Target, a DUF4258 domain-containing protein from the Microgenomates group: MIIFSDHALEQNKKRKIPKKRIIETVRNPEEILDSFKGRKLTRKQFGNKILEVVTTAEGLNTIIITQYYLGGDYESKIRQKN

Starting antibody Fv: VH: QVQLVQSGAEVKKPGASVKVSCKASGYTYDDLNISWVRQAPGQGLEWMGVIIPGEDPDYAQKLQGRVTMTTDTSTSTAYMELRSLRSDDTAVYYCARWIPIADDVWGQGTTVTVSS VL: DIQMTQSPSSLSASVGDRVTITCRASEDVSSGLSWYQQKPGKAPKLLIYAASKLQTGVPSRFSGSGSGTDFTLTISSLQPEDFATYYCQQYSETMTFGQGTKLEIK

Folding the sequences together gives this model.
């Protein structure tokens, strides 16, 4: 199951990112990076913006910690091939 | 365009506390994710902790119980307080913006001297 | 906390040399590793994140590789401005730094 944390919901009051885009990014990411405390950063492009969703696992659940569109300085990082 | 400006140098006696501020400007998203890192004279970088809004801070095990990290979102300022100072706490203290994979922007550093 | 061990602690090299610096983690950190450059009296500067991804504005002569416990920073052709101290940092659990590698001009 995908579950939004209280922080993710609070931040999205200002950011107003469609939950559908957030869930799509978690389920069908174009890039996945490891982060602090076993978290994952999942990324997906929507138009000219890249959505980043920070997640952690809790049992079989995926918890969305926060979400935001990346600024211009992060867009070049996503397009680099590894 | 993101800038972190830290408070000025401090001189303290053993047993005292110090509180360093780190004011952020130019953020493209409004999360104030701040790492604190210190560097003793002639030594390497030592991670102290990170504060991510909506979460309790995570502190280095060595400093647990002596350090408090807070943020004030209304002023875009992070704070690090280190208590029960010892001479081996003499260091330059840095704040850095934690983007969830790196510390990409660093403050100028704050020198804290603890002298007996 | 995860221990990070850099090798060598210091090295001397000439402009144009290929330089490699290694970092070993005491536990698997997957790709949760970054590299920083620090010059005397200055704050560190991010070079590489996620083990191998080049930060914006960092010259392509810098590259990173590795996963798990063993990581390498490579400078393919050393330039005068590259003489500095280099640190790895894991960020899988807590965010510990290696002890640093001082790169000096020969």
């Amino acid at each position: 199951m995908i579950i939004f944390s209280d922080h993710a919901l609070e931040q999205n009051k200002k950011r107003k990112i469609p939950k559908k885009r957030i869930i799509e990014t978690v389920r069908n990411p174009e890039e996945i990076l490891d982060s602090f405390k076993g978290r994952k950063l999942t990324r997906k492009q929507f138009g000219n913006k890249i959505l980043e969703v920070v997640t952690t696992a809790e049992g079989l659940n995926t918890i969305i910690i926060t979400q935001y569109y990346l600024g211009g300085d992060y867009e070049s990082k996503i397009r680099q091939k590894n | 365009q993101v800038q972190l400006v830290q408070s000025g140098a401090e001189v303290k006696k053993p047993g005292a506390s110090v509180k360093v501020s780190c004011k952020a400007s130019g953020y493209t998203y409004d999360d104030l994710n701040i790492s604190w890192v210190r560097q003793a004279p002639g030594q390497g970088l030592e991670w102290m902790g990170v504060i991510i809004p909506g979460e309790d801070p995570d502190y280095a095990q060595k400093l647990q119980g002596r350090v408090t990290m807070t943020t004030d979102t209304s002023t875009s300022t992070a704070y690090m307080e280190l208590r029960s100072l010892r001479s081996d706490d003499t260091a330059v203290y840095y704040c850095a913006r934690w983007i969830p994979i790196a510390d990409d922007v660093w403050g100028q550093g704050t020198t804290v001297t603890v002298s007996s | 906390d995860i221990q990070m061990t850099q090798s060598p602690s210091s090295l001397s090299a000439s402009v144009g040399d290929r330089v490699t610096i290694t970092c070993r983690a005491s536990e698997d950190v997957s790709s949760g590793l970054s590299w920083y450059q620090q010059k005397p009296g200055k704050a560190p500067k991010l070079l590489i994140y996620a083990a191998s991804k080049l930060q914006t504005g960092v010259p392509s002569r810098f590259s990173g590789s590795g996963s798990g416990t063993d990581f390498t920073l490579t400078i393919s052709s050393l330039q005068p401005e590259d003489f500095a101290t280099y640190y790895c940092q894991q960020y899988s659990e807590t965010m510990t730094f290696g002890q640093g590698t001082k790169l000096e001009i020969k």

All structures and effects described here were computed, not measured, and real binding may differ. Numbering is sequential along each chain; antibody residues are marked heavy or light, and unmarked residues are the target's.

The site centred on the stretch from E31 to L41. Heavy P100 and heavy I101 lay against L41, while heavy V50, heavy D58 and light M95 gathered around F36. Acidic heavy-chain residues paired with K14, R15, K37 and R39, and light K53 paired with E31.

## Heavy I52E

The heavy I52E variant was predicted to leave the antibody about as able to bind. The CDR-H2 isoleucine had only grazed F36 and R39. Glutamate formed a salt bridge with R39, but heavy D58 lost its packing against K37, perhaps offsetting the gain. The starting design remained the baseline.

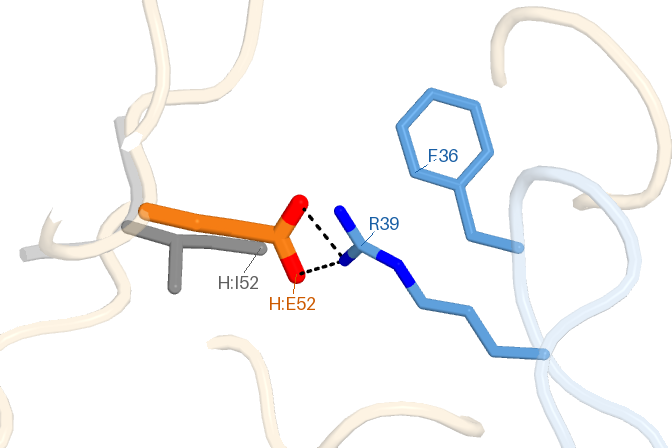
Heavy I52E beside F36 and R39, with the old side chain gray, the new one orange and target residues blue. These views use one predicted model apiece and draw its polar contacts as dashes; a bond that most other predictions lack is treated as absent in the text.

## Light Y91L

In the presence of light Y91L, predicted binding appeared unaffected. Leucine rested against S35 as the CDR-L3 tyrosine had, although the backbone hydrogen bond with F36 disappeared, as did light Y49's contact with K77. Apparently neither the ring nor that bond was essential.

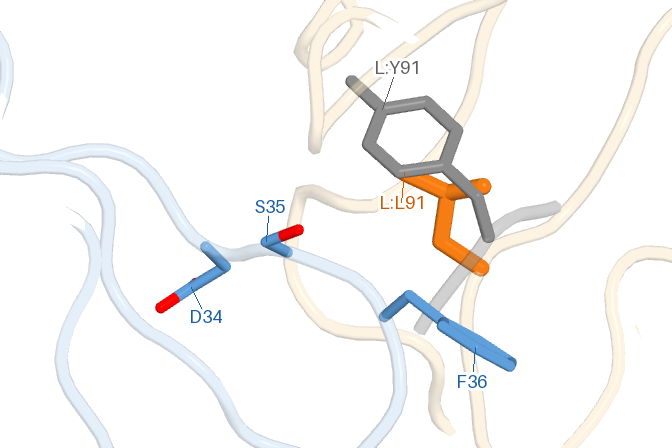
Light Y91L beside D34, S35 and F36.

## Light S92H

Light S92H, next along the loop, hardly moved predicted binding. Serine's backbone hydrogen bond with K37 gave way to glancing contacts from S35 to G38. Light Y49 left K77, while heavy E55 gained a possibly compensating salt bridge with K37.

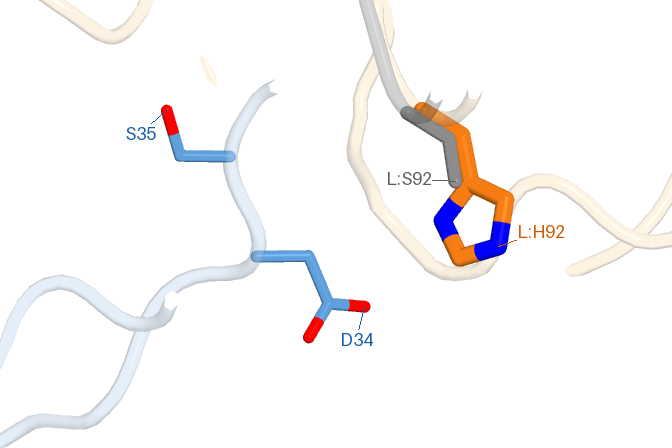
Light S92H near D34 and S35.

## Light Y91D

The light Y91D variant was predicted to leave the antibody far less able to bind, and was dropped. No reliable pose emerged to compare with tyrosine's contacts at S35 and F36. Since leucine was tolerated, the likely problem was the cost of burying a charge, perhaps worsened by nearby D34.

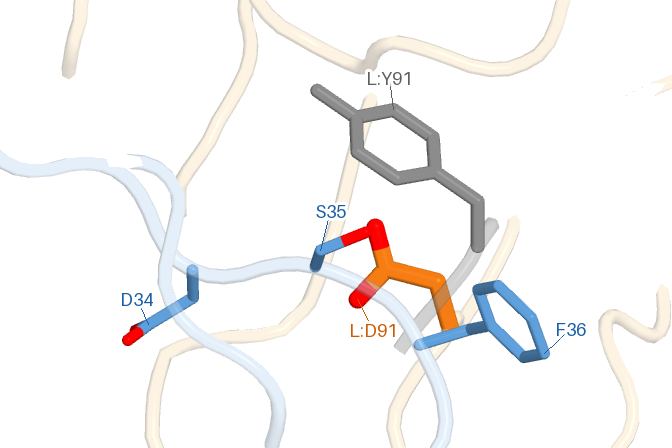
Light Y91D with D34, S35 and F36.

## Light L54W

With light L54W, modelled binding appeared unchanged. The CDR-L2 leucine had no persistent target contact, and tryptophan merely brushed K77, so its bulk found little use. Packing of heavy D58 on K37 and light Y49 on K77 was lost.

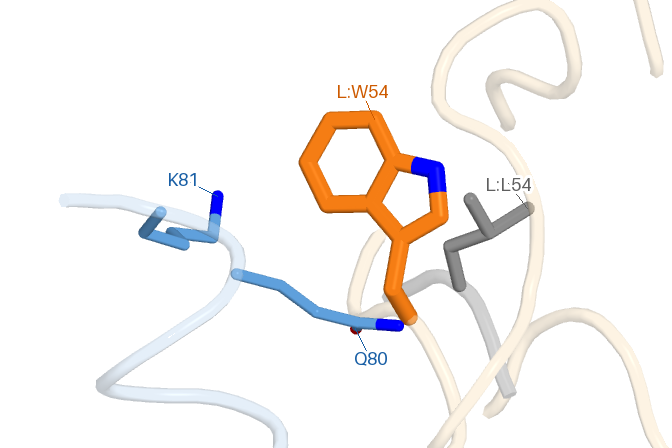
Light L54W near Q80 and K81.

## Light G32T

Light G32T greatly improved predicted binding and became the baseline. Glycine had made no lasting contact from CDR-L1, whereas threonine packed against D34 and S35, plausibly filling a gap beside the strand. Elsewhere, heavy D31 gained a hydrogen bond to T66 and light Y49 lost its contact with K77.

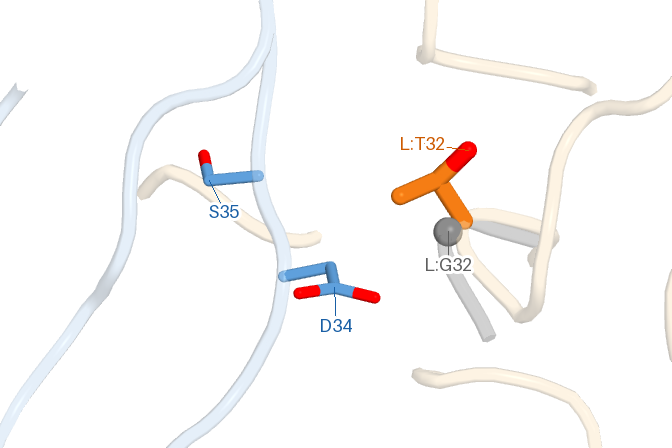
Light G32T beside D34 and S35.

## Heavy P100W

The heavy P100W variant was expected to leave the antibody better able to bind, and the mutation joined light G32T in the baseline. Tryptophan kept the CDR-H3 proline's backbone hydrogen bond to S35 and its packing on L41, while also reaching R39, V54 and I65. The broad indole probably covered a largely hydrophobic patch that proline was too small to span.

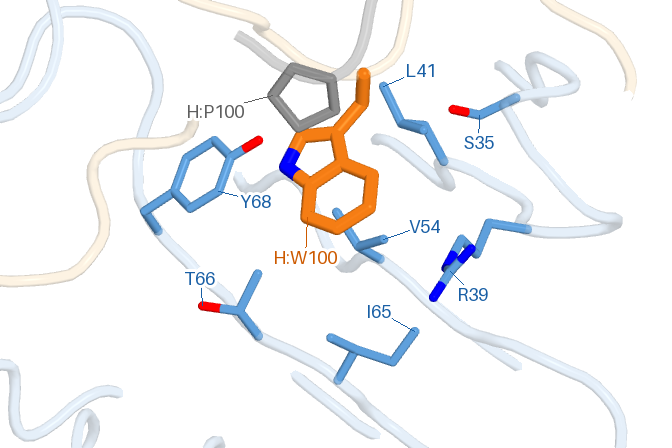
Heavy P100W among S35, R39, L41, V54, I65, T66 and Y68.

## Heavy D31G

In the presence of heavy D31G, computed binding looked much the same. The CDR-H1 aspartate had hydrogen-bonded to H7 and T66 and formed a salt bridge with R15, which glycine only skimmed. Neighbouring heavy D30 picked up a hydrogen bond to T66, possibly cushioning the loss.

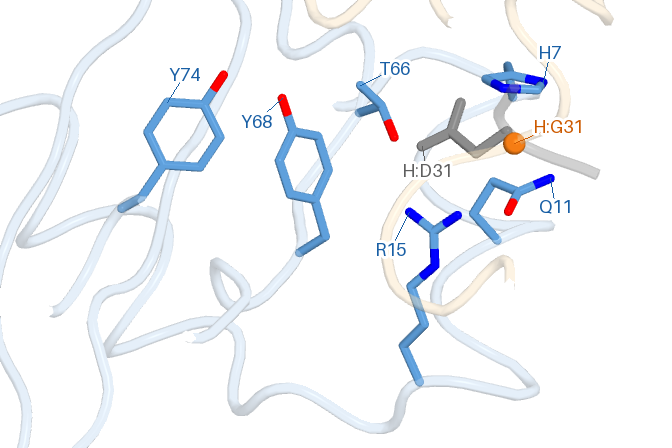
Heavy D31G near H7, Q11, R15 and T66.

## Heavy D104Q

Heavy D104Q impaired predicted binding and was not kept. Neither residue at this CDR-H3 position consistently touched the target, but the pose shifted. Heavy I101 came off L33, heavy D58 stopped packing on K37, and light Y91 lost its backbone bond with F36. New contacts with Q11, S35 and R43 apparently did not compensate. The aspartate may have helped shape the loop.

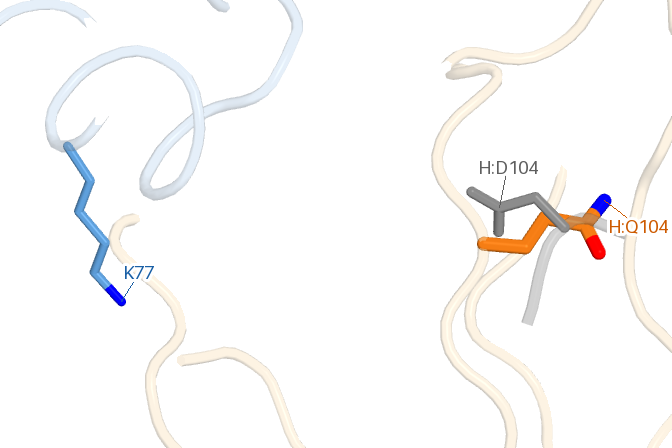
Heavy D104Q near K77.

## Heavy R97I

The heavy R97I variant was predicted to bind about as well as the baseline. This arginine at the base of CDR-H3 had paired with D73 in the starting design but no longer had a regular partner, so there was probably little to lose. Isoleucine grazed I78, and heavy D31 gained packing against Q11.

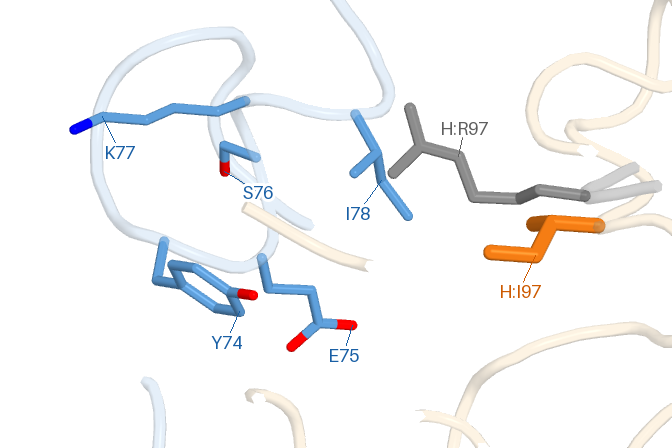
Heavy R97I beside the stretch from Y74 to I78.

## Heavy D31E

With heavy D31E, predicted binding appeared unaffected. Glutamate kept the R15 salt bridge and T66 hydrogen bond, trading the bond to H7 for packing on Q11 and T66. The longer acid seemed an even exchange.

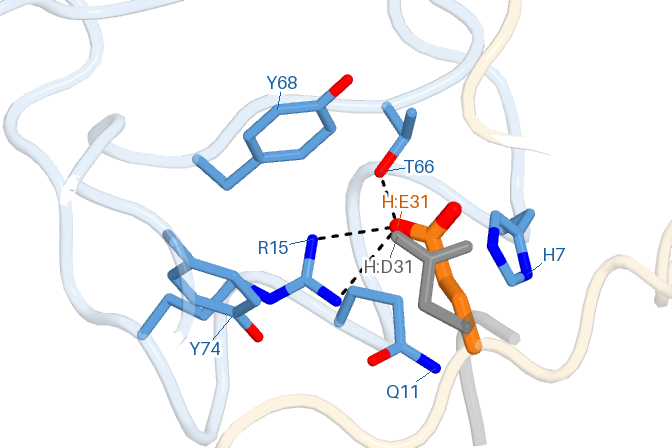
Heavy D31E near H7, Q11, R15 and T66.

## Heavy Y29L

Heavy Y29L made little difference to modelled binding. The CDR-H1 tyrosine had touched Y68 at the start but held no consistent contact in this baseline, and leucine made none either. Heavy D31 lost its hydrogen bond to H7, again at no evident cost.

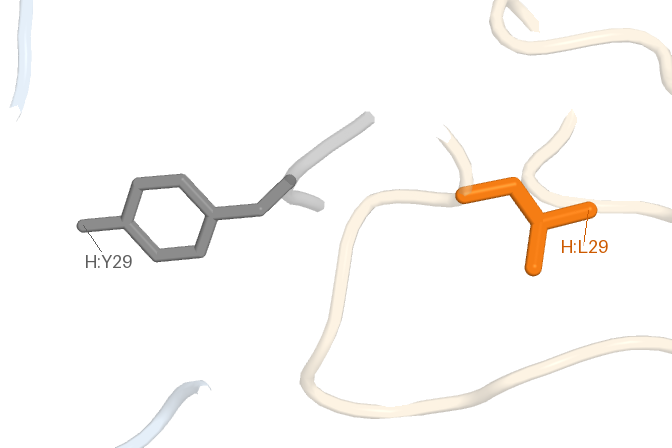
Heavy Y29L, with the old antibody laid onto the new pose and no target residue close enough to draw.

## Heavy R97L

The heavy R97L variant was expected to leave the antibody just as able to bind. Neither arginine nor leucine engaged the target persistently. Like the isoleucine design, this suggested that the positive charge was dispensable.

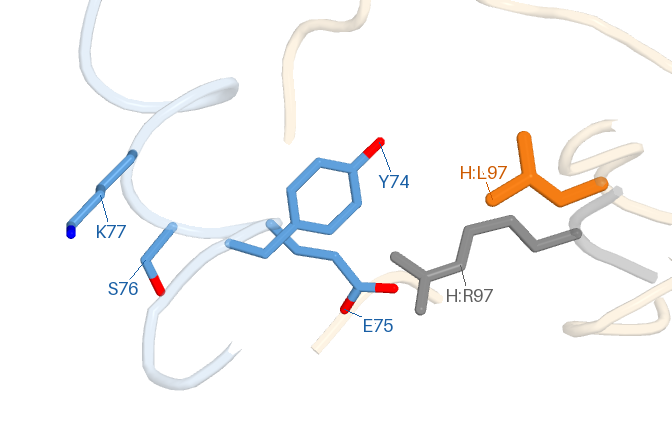
Heavy R97L near Y74, E75, S76 and K77.

## Heavy D31F

In the presence of heavy D31F, predicted binding stayed about level. Phenylalanine gave up the polar links to H7, R15 and T66 and leaned against Y68. Heavy D30 and heavy P53 gained backbone hydrogen bonds to R15 and H7 respectively, which, with the aromatic packing, may have balanced the loss.

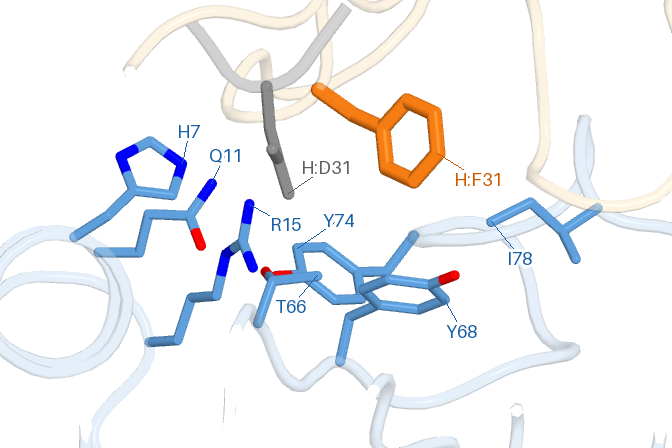
Heavy D31F near H7, R15, T66 and Y68.

## Light S30G

Light S30G did not appreciably move computed binding. Glycine removed the CDR-L1 serine's hydrogen bond to D34 and offered nothing in its place. Such bonds often contribute little when water can satisfy both partners.

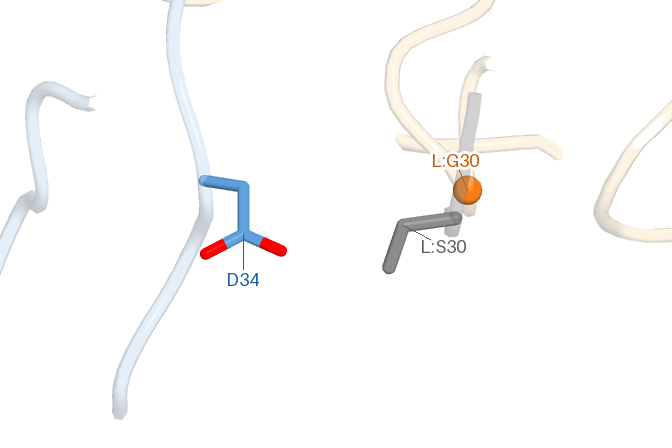
Light S30G beside D34.

## Heavy T28L

The heavy T28L variant was predicted to leave the antibody better able to bind, and was carried forward. Neither residue held a target contact, so direct interactions did not explain the gain. Heavy D30 added a backbone hydrogen bond to R15, heavy D31 packed on T66, and light T56 packed on D73. Leucine may have altered how CDR-H1 sat.

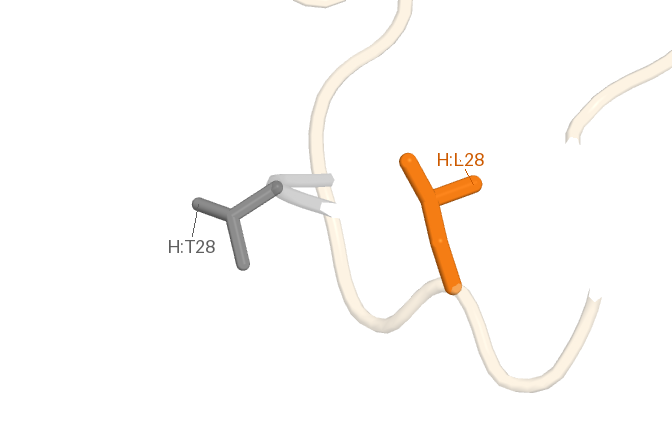
Heavy T28L, with the old antibody laid onto the new pose and no target residue close enough to draw.

## What the predictions favored

The best design, light G32T + heavy P100W + heavy T28L, had a confidently modelled interface and was predicted to bind far better than the start.

Its sequence: VH: QVQLVQSGAEVKKPGASVKVSCKASGYLYDDLNISWVRQAPGQGLEWMGVIIPGEDPDYAQKLQGRVTMTTDTSTSTAYMELRSLRSDDTAVYYCARWIWIADDVWGQGTTVTVSS VL: DIQMTQSPSSLSASVGDRVTITCRASEDVSSTLSWYQQKPGKAPKLLIYAASKLQTGVPSRFSGSGSGTDFTLTISSLQPEDFATYYCQQYSETMTFGQGTKLEIK

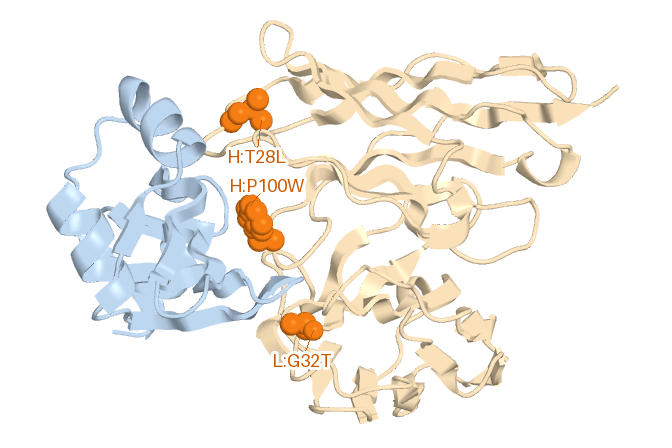
The whole final complex, with the target pale blue, the antibody pale orange and the side chains changed from the start as orange spheres.

The predictions chiefly favored fuller packing against the target's strands: a compact side chain such as threonine at light 32 beside D34, and a large aromatic at heavy 100 across F36, R39, L41, V54 and I65. Light 91 suited an uncharged packing residue, tyrosine or leucine, against S35. Leucine at heavy 28 seemed to help indirectly.

Around these, the best design retained hydrophobic contacts with L33 and F36 and salt bridges to R15, E31, K37 and R39, though most were not tested individually. Adding or removing a single polar contact generally mattered little, and heavy 31 accepted glycine, glutamate or phenylalanine. The predictions argued against aspartate at light 91, and against exchanging heavy D104 for glutamine, which disturbed the pose.